User: The target is a bacterial redoxin domain-containing protein: MKIKNQKSNYKDQSANLIQIVEPNEVTRRMSAGETFVVNIVAAWCPDCTVRQKQHIERFAQEIKLHGLDVLQVNVQQQRGEFISLEHENMTNQFGGHGYPRTVLIKHGKVADQDNVEIVTENALLALANKFIRITAES

The starting design is an 88-residue minibinder: NEQKIREYYDRGLRAAEKAFDLMYKQGENESPYAYLFYQLQQDIGDPEKSEQRIKQLEKLLKKMKNPEAKKYFKQFLKEFRKLIKLLQ

The two are predicted to dock like this:
């Protein structure tokens, strides 16, 4: 199906680095034993939609250079209201409230989840290096 | 013109961050603005939906209490209108 406004393809740079998905795609990749990054965000949270947004592309580029995908899931449109039970269950599985939360999945299991409100360029680059190091460990 | 699209987007985000920082310091509820901005980001390539989101943000902006935050939020909207026009 041809998209009416094809001039929007400029957004594809971020879409190529960060995949916006629903929780079932995260579950599928975990069940397949994959290693990847998932960024859990809330649409009402400026730390997610503005502050991290400015720097998350560079973070995702570093992760992608090491062969890993970065997925992002929006879990709440309004403060305190999960989009669905599946969104709530996934959020709780990855450490609960606190957005954005940036999680490393290694071999289908949570490897590092205590990364809340990592929104600055330097902190995100340090997080990328940490994830790359964890992924390289046996 | 991908360079201009990127420039408008980046300037808009910086202005929005300043507005949200000011709203937060004053204790103003930033969540409705952040949500509409999130929806605008998702809809930016669709001229009908993006115009709807900008109009919703402009209506909400009339209620914003902090005048300096309102100034930066207006700058954000100006940059995103330039971006949307360029995408059409």
């Amino acid at each position: 199906m041809k998209i009416k406004n094809q001039k929007s393809n400029y957004k594809d740079q971020s879409a190529n680095l960060i995949q916006i998905v629903e929780p079932n795609e995260v579950t599928r990749r975990m069940s397949a034993g994959e290693t990847f990054v998932v960024n859990i965000v809330a649409a009402w949270c400026p730390d997610c939609t503005v502050r991290q947004k400015q720097h998350i592309e560079r973070f995702a580029q570093e992760i992608k250079l090491h062969g890993l995908d970065v997925l992002q899931v929006n879990v709440q449109q309004q403060r305190g209201e999960f989009i669905s039970l599946e969104h709530e269950n996934m959020t709780n599985q990855f450490g609960g409230h606190g957005y954005p939360r940036t999680v490393l999945i290694k071999h289908g299991k949570v490897a590092d989840q205590d990364n809340v409100e990592i929104v600055t360029e330097n902190a995100l680059l340090a997080l990328a290096n940490k994830f790359i190091r964890i992924t390289a460990e046996s | 013109n991908e360079q201009k699209i990127r420039e408008y987007y980046d300037r808009g985000l910086r202005a929005a961050e300043k507005a949200f920082d000011l709203m937060y310091k004053q204790g103003e509820n930033e969540s409705p603005y952040a949500y509409l901005f999130y929806q605008l980001q998702q809809d930016i390539g669709d001229p009908e939906k993006s115009e709807q989101r900008i109009k919703q943000l402009e209506k909400l902006l009339k209620k914003m209490k902090n005048p300096e935050a309102k100034k930066y939020f207006k700058q954000f909207l100006k940059e995103f209108r330039k971006l949307i026009k360029l995408l059409q």

How does it sit on the target?

Model: All structures and binding effects here are computed, not measured. The binder docks mainly through helices 1 and 2. Its F20, E30, A34, Y35, F37 and Y38 cover a patch formed by target A43, W44, P46, T49 and V50. Nearby, binder D21 and R6 form salt bridges with target R51 and E57, respectively.

User: What do E17A and Q41A do in the first trial?

Model: Predicted affinity is about unchanged, so the start remains the reference, the best design so far. In helix 1, E17 lies against target R51 and hydrogen-bonds to Q54, whereas alanine only grazes V50 and Q54. In helix 2, Q41A removes a hydrogen bond to the target's T49 backbone. Binder S31 gains one to the target's W44 backbone, which may compensate.

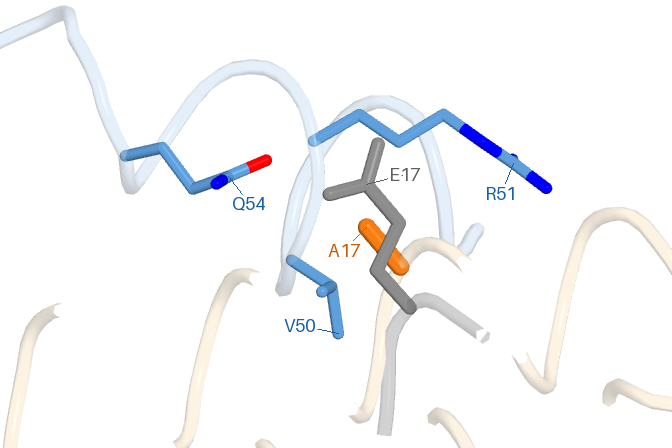
E17A beside target V50, R51 and Q54, with the old side chain gray, the new one orange and target residues blue. The close-ups each come from a single predicted structure, whose polar contacts are dashed; the text goes by what most predictions agree on, which may be fewer bonds.

User: What about Y38A?

Model: It is predicted to diminish binding. This helix 2 tyrosine rests on target A43 and T49, and with alanine the binder cannot be placed reliably. A methyl group probably leaves too much of that surface uncovered.

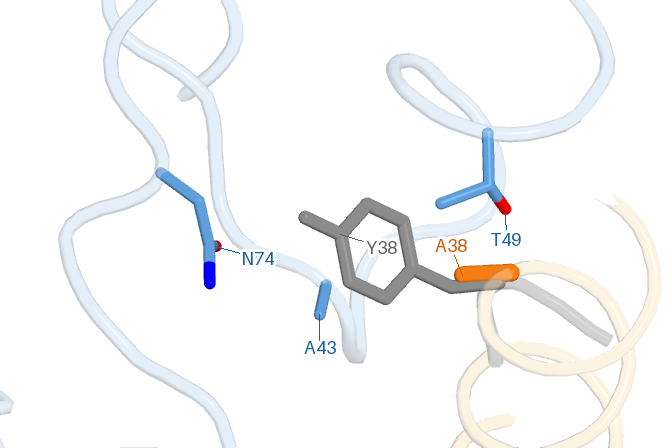
Y38A with target A43, T49 and N74.

User: And E17A together with G45N?

Model: The pair gives a predicted gain and becomes the reference. A17 again only skims the target. In a binder loop, G45 hardly reaches target S8, but asparagine settles against N9 and Y10 and hydrogen-bonds to the Y10 backbone. Binder Y9 also meets target Y10, and binder L13 meets V50 and K53. These contacts plausibly help, though neither mutation is tested alone.

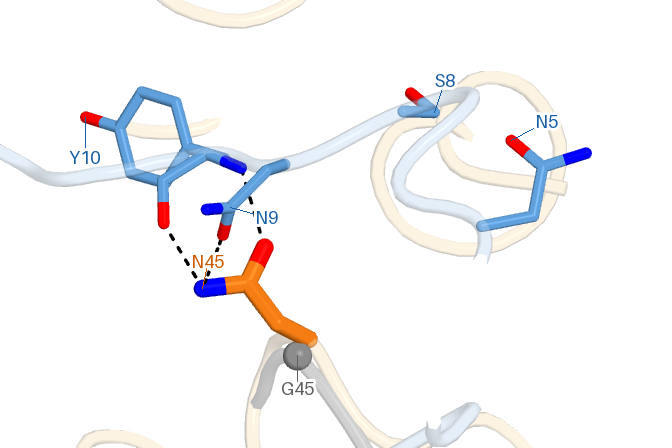
G45N with target N5, S8, N9 and Y10.

User: How does D21V fare?

Model: Predicted affinity falls sharply. D21 in helix 1 forms a salt bridge with target R51, and the valine variant has no dependable docking position. Valine cannot pair with arginine's positive charge, which suggests the bridge helps anchor the helix.

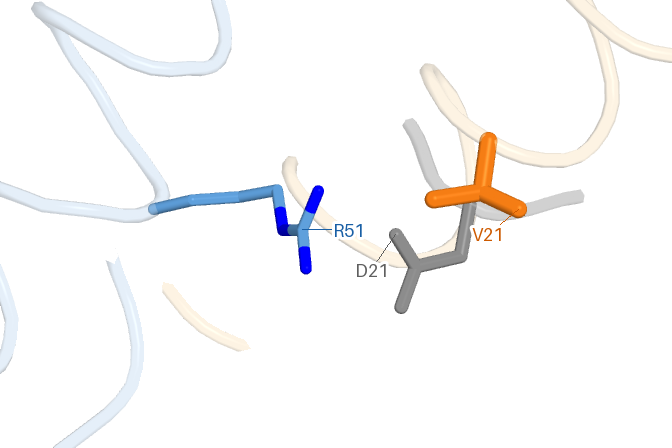
D21V with target R51.

User: What happens with S31E?

Model: It is predicted to boost binding and joins the reference. S31 in helix 2 hydrogen-bonds to target R79 and the W44 backbone. Glutamate instead lies against W44 and forms a salt bridge with R79, so its length and negative charge both seem to suit these target loops.

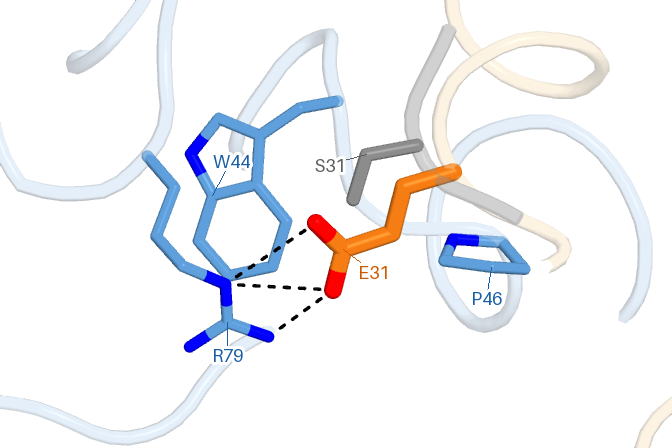
S31E with target W44, P46 and R79.

User: And Y38Q?

Model: This variant is expected to be a weaker binder. Glutamine still touches target A43 and T49, but binder Y35 loses its contact with A43. Taken with the alanine result, this suggests the site prefers a broad aromatic ring to a small or flexible side chain.

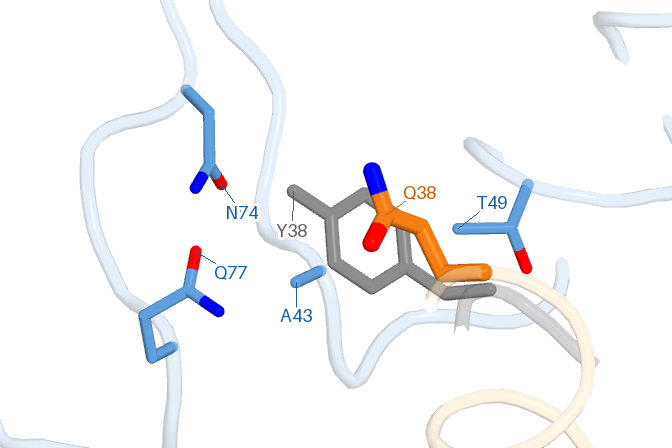
Y38Q with target A43, T49, N74 and Q77.

User: What does E31V do?

Model: It brings a predicted loss. Short, uncharged valine only brushes target W44 and R79, giving up both glutamate's packing and its salt bridge.

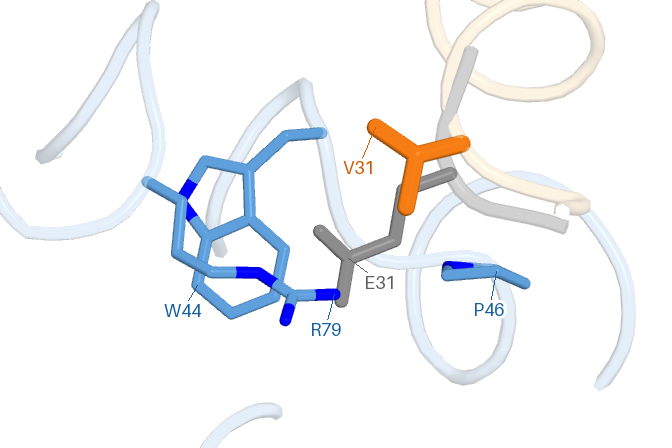
E31V with target W44, P46 and R79.

User: And E31G?

Model: The predicted loss is large. Glycine scarcely meets target W44, the bridge to R79 is gone, and binder R6 loses its hydrogen bond to target Q13. Glycine may also loosen helix 2, which could explain why it fares worse than valine. E31 stays.

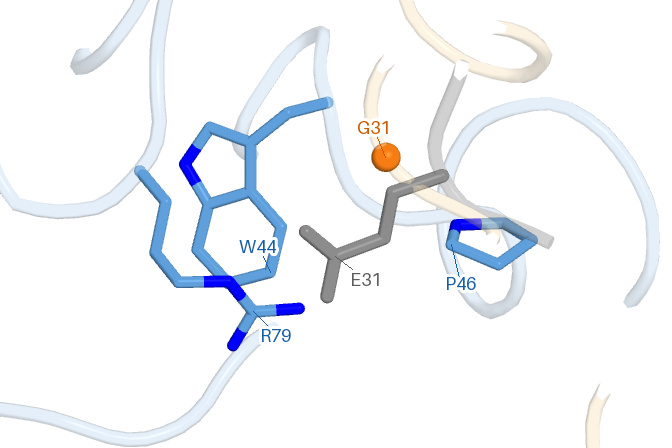
E31G with target W44, P46 and R79.

User: How about F37I?

Model: Predicted affinity rises greatly, making this the reference. F37 in helix 2 contacts target T49 and V50, while isoleucine keeps only V50. Binder A16 now reaches V50 too, and binder Y9 meets target K53, although binder L13 leaves V50 and R6 loses its hydrogen bond to target Q13. The smaller hydrophobic side chain may let the helices seat more snugly.

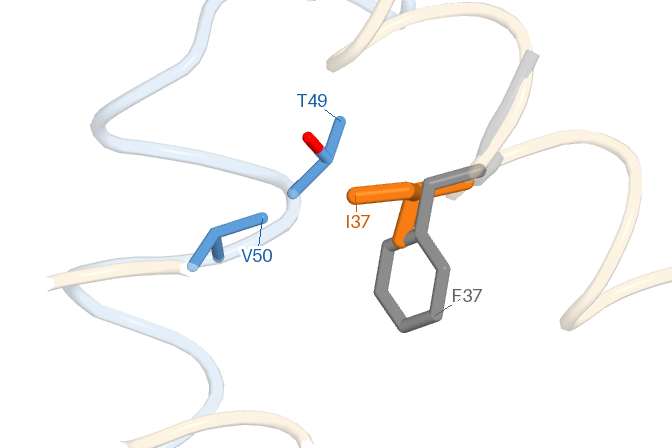
F37I with target T49 and V50.

User: What comes of R14E with Q41E?

Model: Together they are predicted to diminish binding. Position 14 in helix 1 only grazes target Q54 before and after. Q41E trades the hydrogen bond to the target's T49 backbone for packing and a salt bridge with K53, while binder E31 loses contact with target P46. A new salt bridge evidently does not guarantee a gain, though this trial cannot separate the mutations.

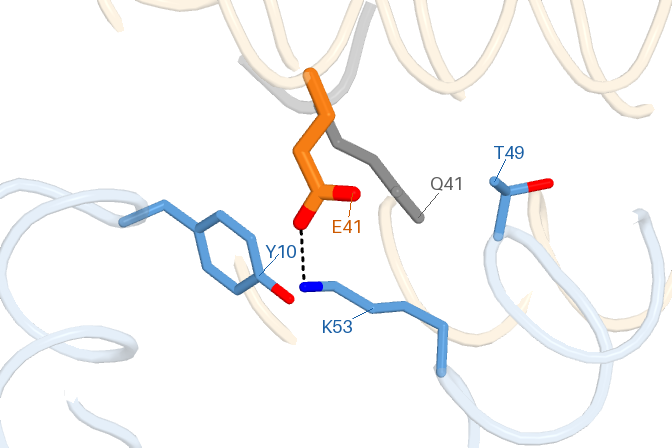
Q41E with target Y10, T49 and K53.

User: And A34L?

Model: A much weaker binder is expected. A34 in helix 2 sits on target P46, and its backbone hydrogen-bonds to T49. With leucine, no trustworthy arrangement emerges, probably because the helix lies too close to the target for a larger side chain.

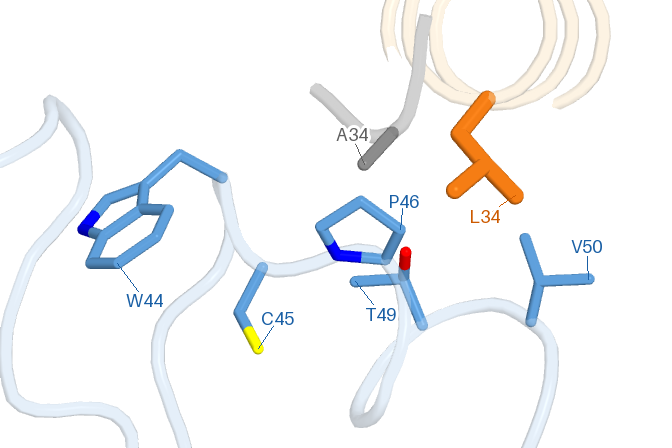
A34L with target W44, C45, P46, T49 and V50.

User: What about K25R?

Model: Predicted binding holds about level, and the reference keeps K25. Neither side chain at this helix 1 position makes lasting contact with the target, and the charge is the same.

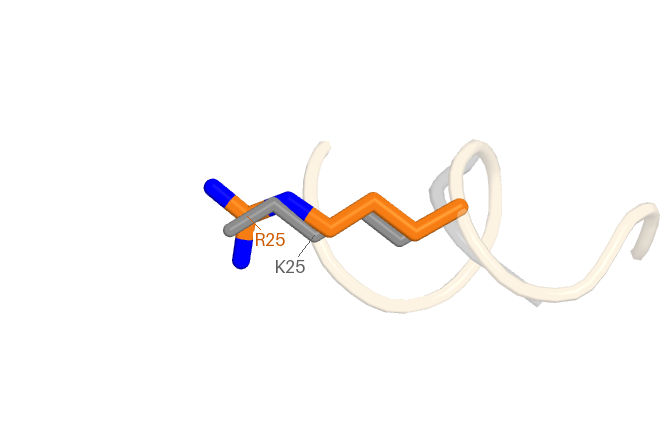
K25R, with no target residue near enough to be drawn.

User: What does R14E do alone?

Model: Predicted affinity falls steeply. Arginine's faint contact with target Q54 disappears, and the binder docks differently. So slight a contact does not explain the result. Reversing the charge may disturb the wider electrostatic balance, but it is unclear why the predicted loss is milder alongside Q41E.

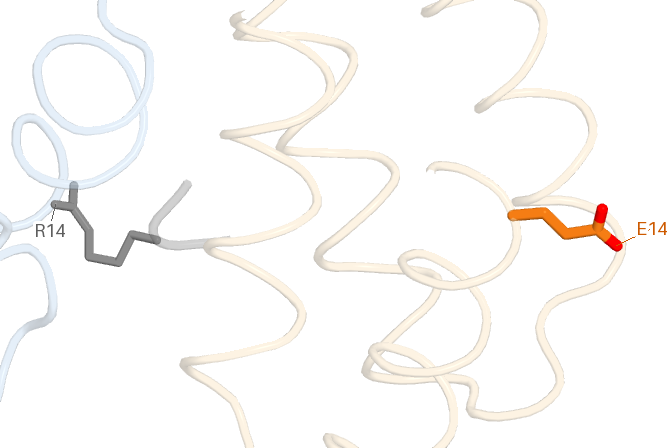
R14E, with the old binder laid onto the new pose and no target residue near enough to be drawn.

User: And R6K?

Model: There is essentially no predicted change, so R6 stays. In the reference, this helix 1 arginine only skims target Q13 and E57, so there is probably little to lose. Lysine makes no persistent contact, and binder Y9 comes away from target K53 without evident cost.

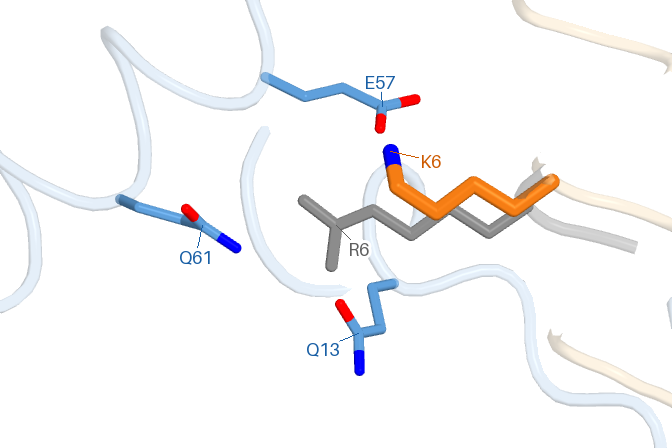
R6K with target Q13, E57 and Q61.

User: How do N45K and L87A fare?

Model: Binding is expected to stay much the same, and neither is kept. Despite their earlier contacts, loop residue N45 and helix 4 residue L87 no longer engage the target consistently in the reference. K45 just brushes target S8, and A87 has no regular partner.

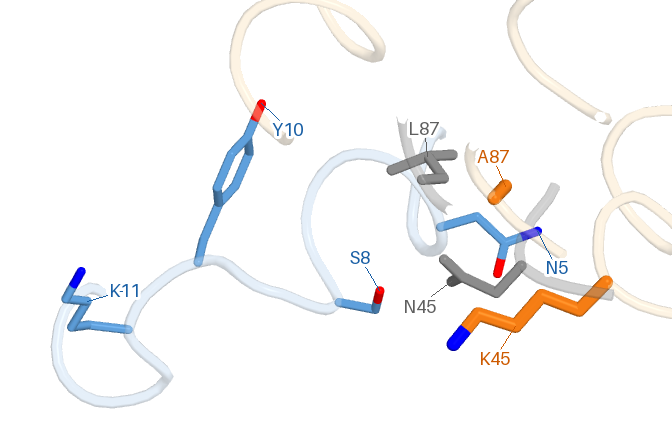
N45K and L87A with target N5, S8, Y10 and K11.

User: What happens with Y35T?

Model: It is predicted to diminish binding greatly. Y35 in helix 2 lies against target A43 and W44, whereas T35 makes a backbone-to-backbone hydrogen bond with A43 and bonds to the Q77 backbone. Binder E31, A34 and Y38 gain packing on target R79, W44 and N74, respectively. However, E31 leaves target P46, and the backbones of binder F20 and A34 lose hydrogen bonds to target R51 and T49. The new contacts apparently cannot replace the ring and the seating it supports.

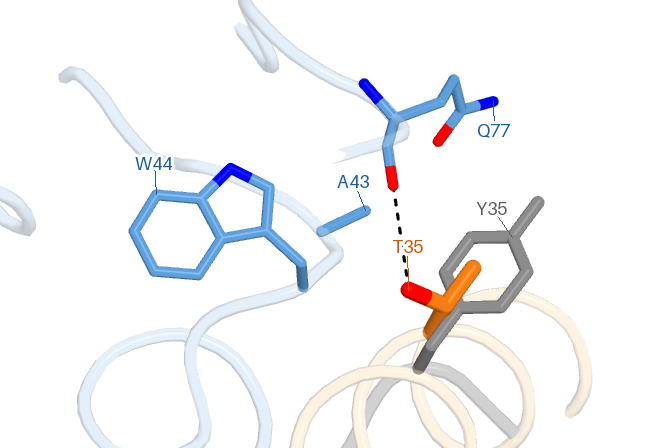
Y35T with target A43, W44 and Q77.

User: Which design is best overall?

Model: The one carrying E17A, S31E, F37I and G45N. It is expected to be a far stronger binder than the start, and its interface is modelled with confidence.

Its sequence is: NEQKIREYYDRGLRAAAKAFDLMYKQGENEEPYAYLIYQLQQDINDPEKSEQRIKQLEKLLKKMKNPEAKKYFKQFLKEFRKLIKLLQ

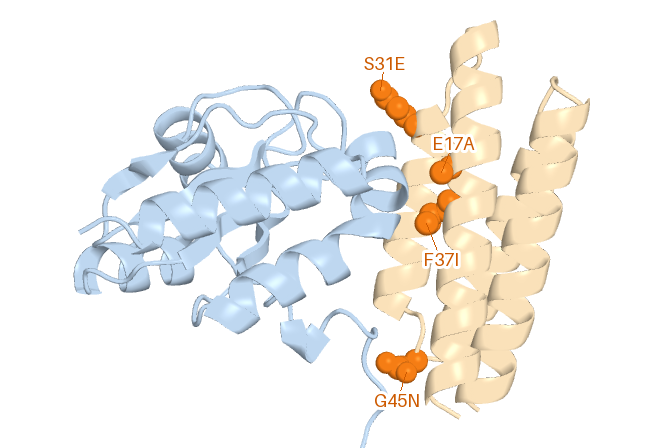
The final complex, with the target pale blue, the binder pale orange and side chains that differ from the start as orange spheres.

User: What does this target want from a binder?

Model: The predictions favor close, largely hydrophobic packing over target A43, W44, P46, T49 and V50. On the binder, that means aromatic rings at 35 and 38, a small alanine at 34, and isoleucine rather than phenylalanine at 37. Binder A16 and F20 cover the same patch, though they are not varied. Around it, the predictions favor acidic side chains facing the target's arginines: D21 for R51 and E31 for R79.

They disfavor bulk at binder position 34, removing either ring, replacing either acid with an uncharged residue, and reversing the charge at 14. Positions 6, 25, 45 and 87 appear tolerant of the mutations tried on the final design.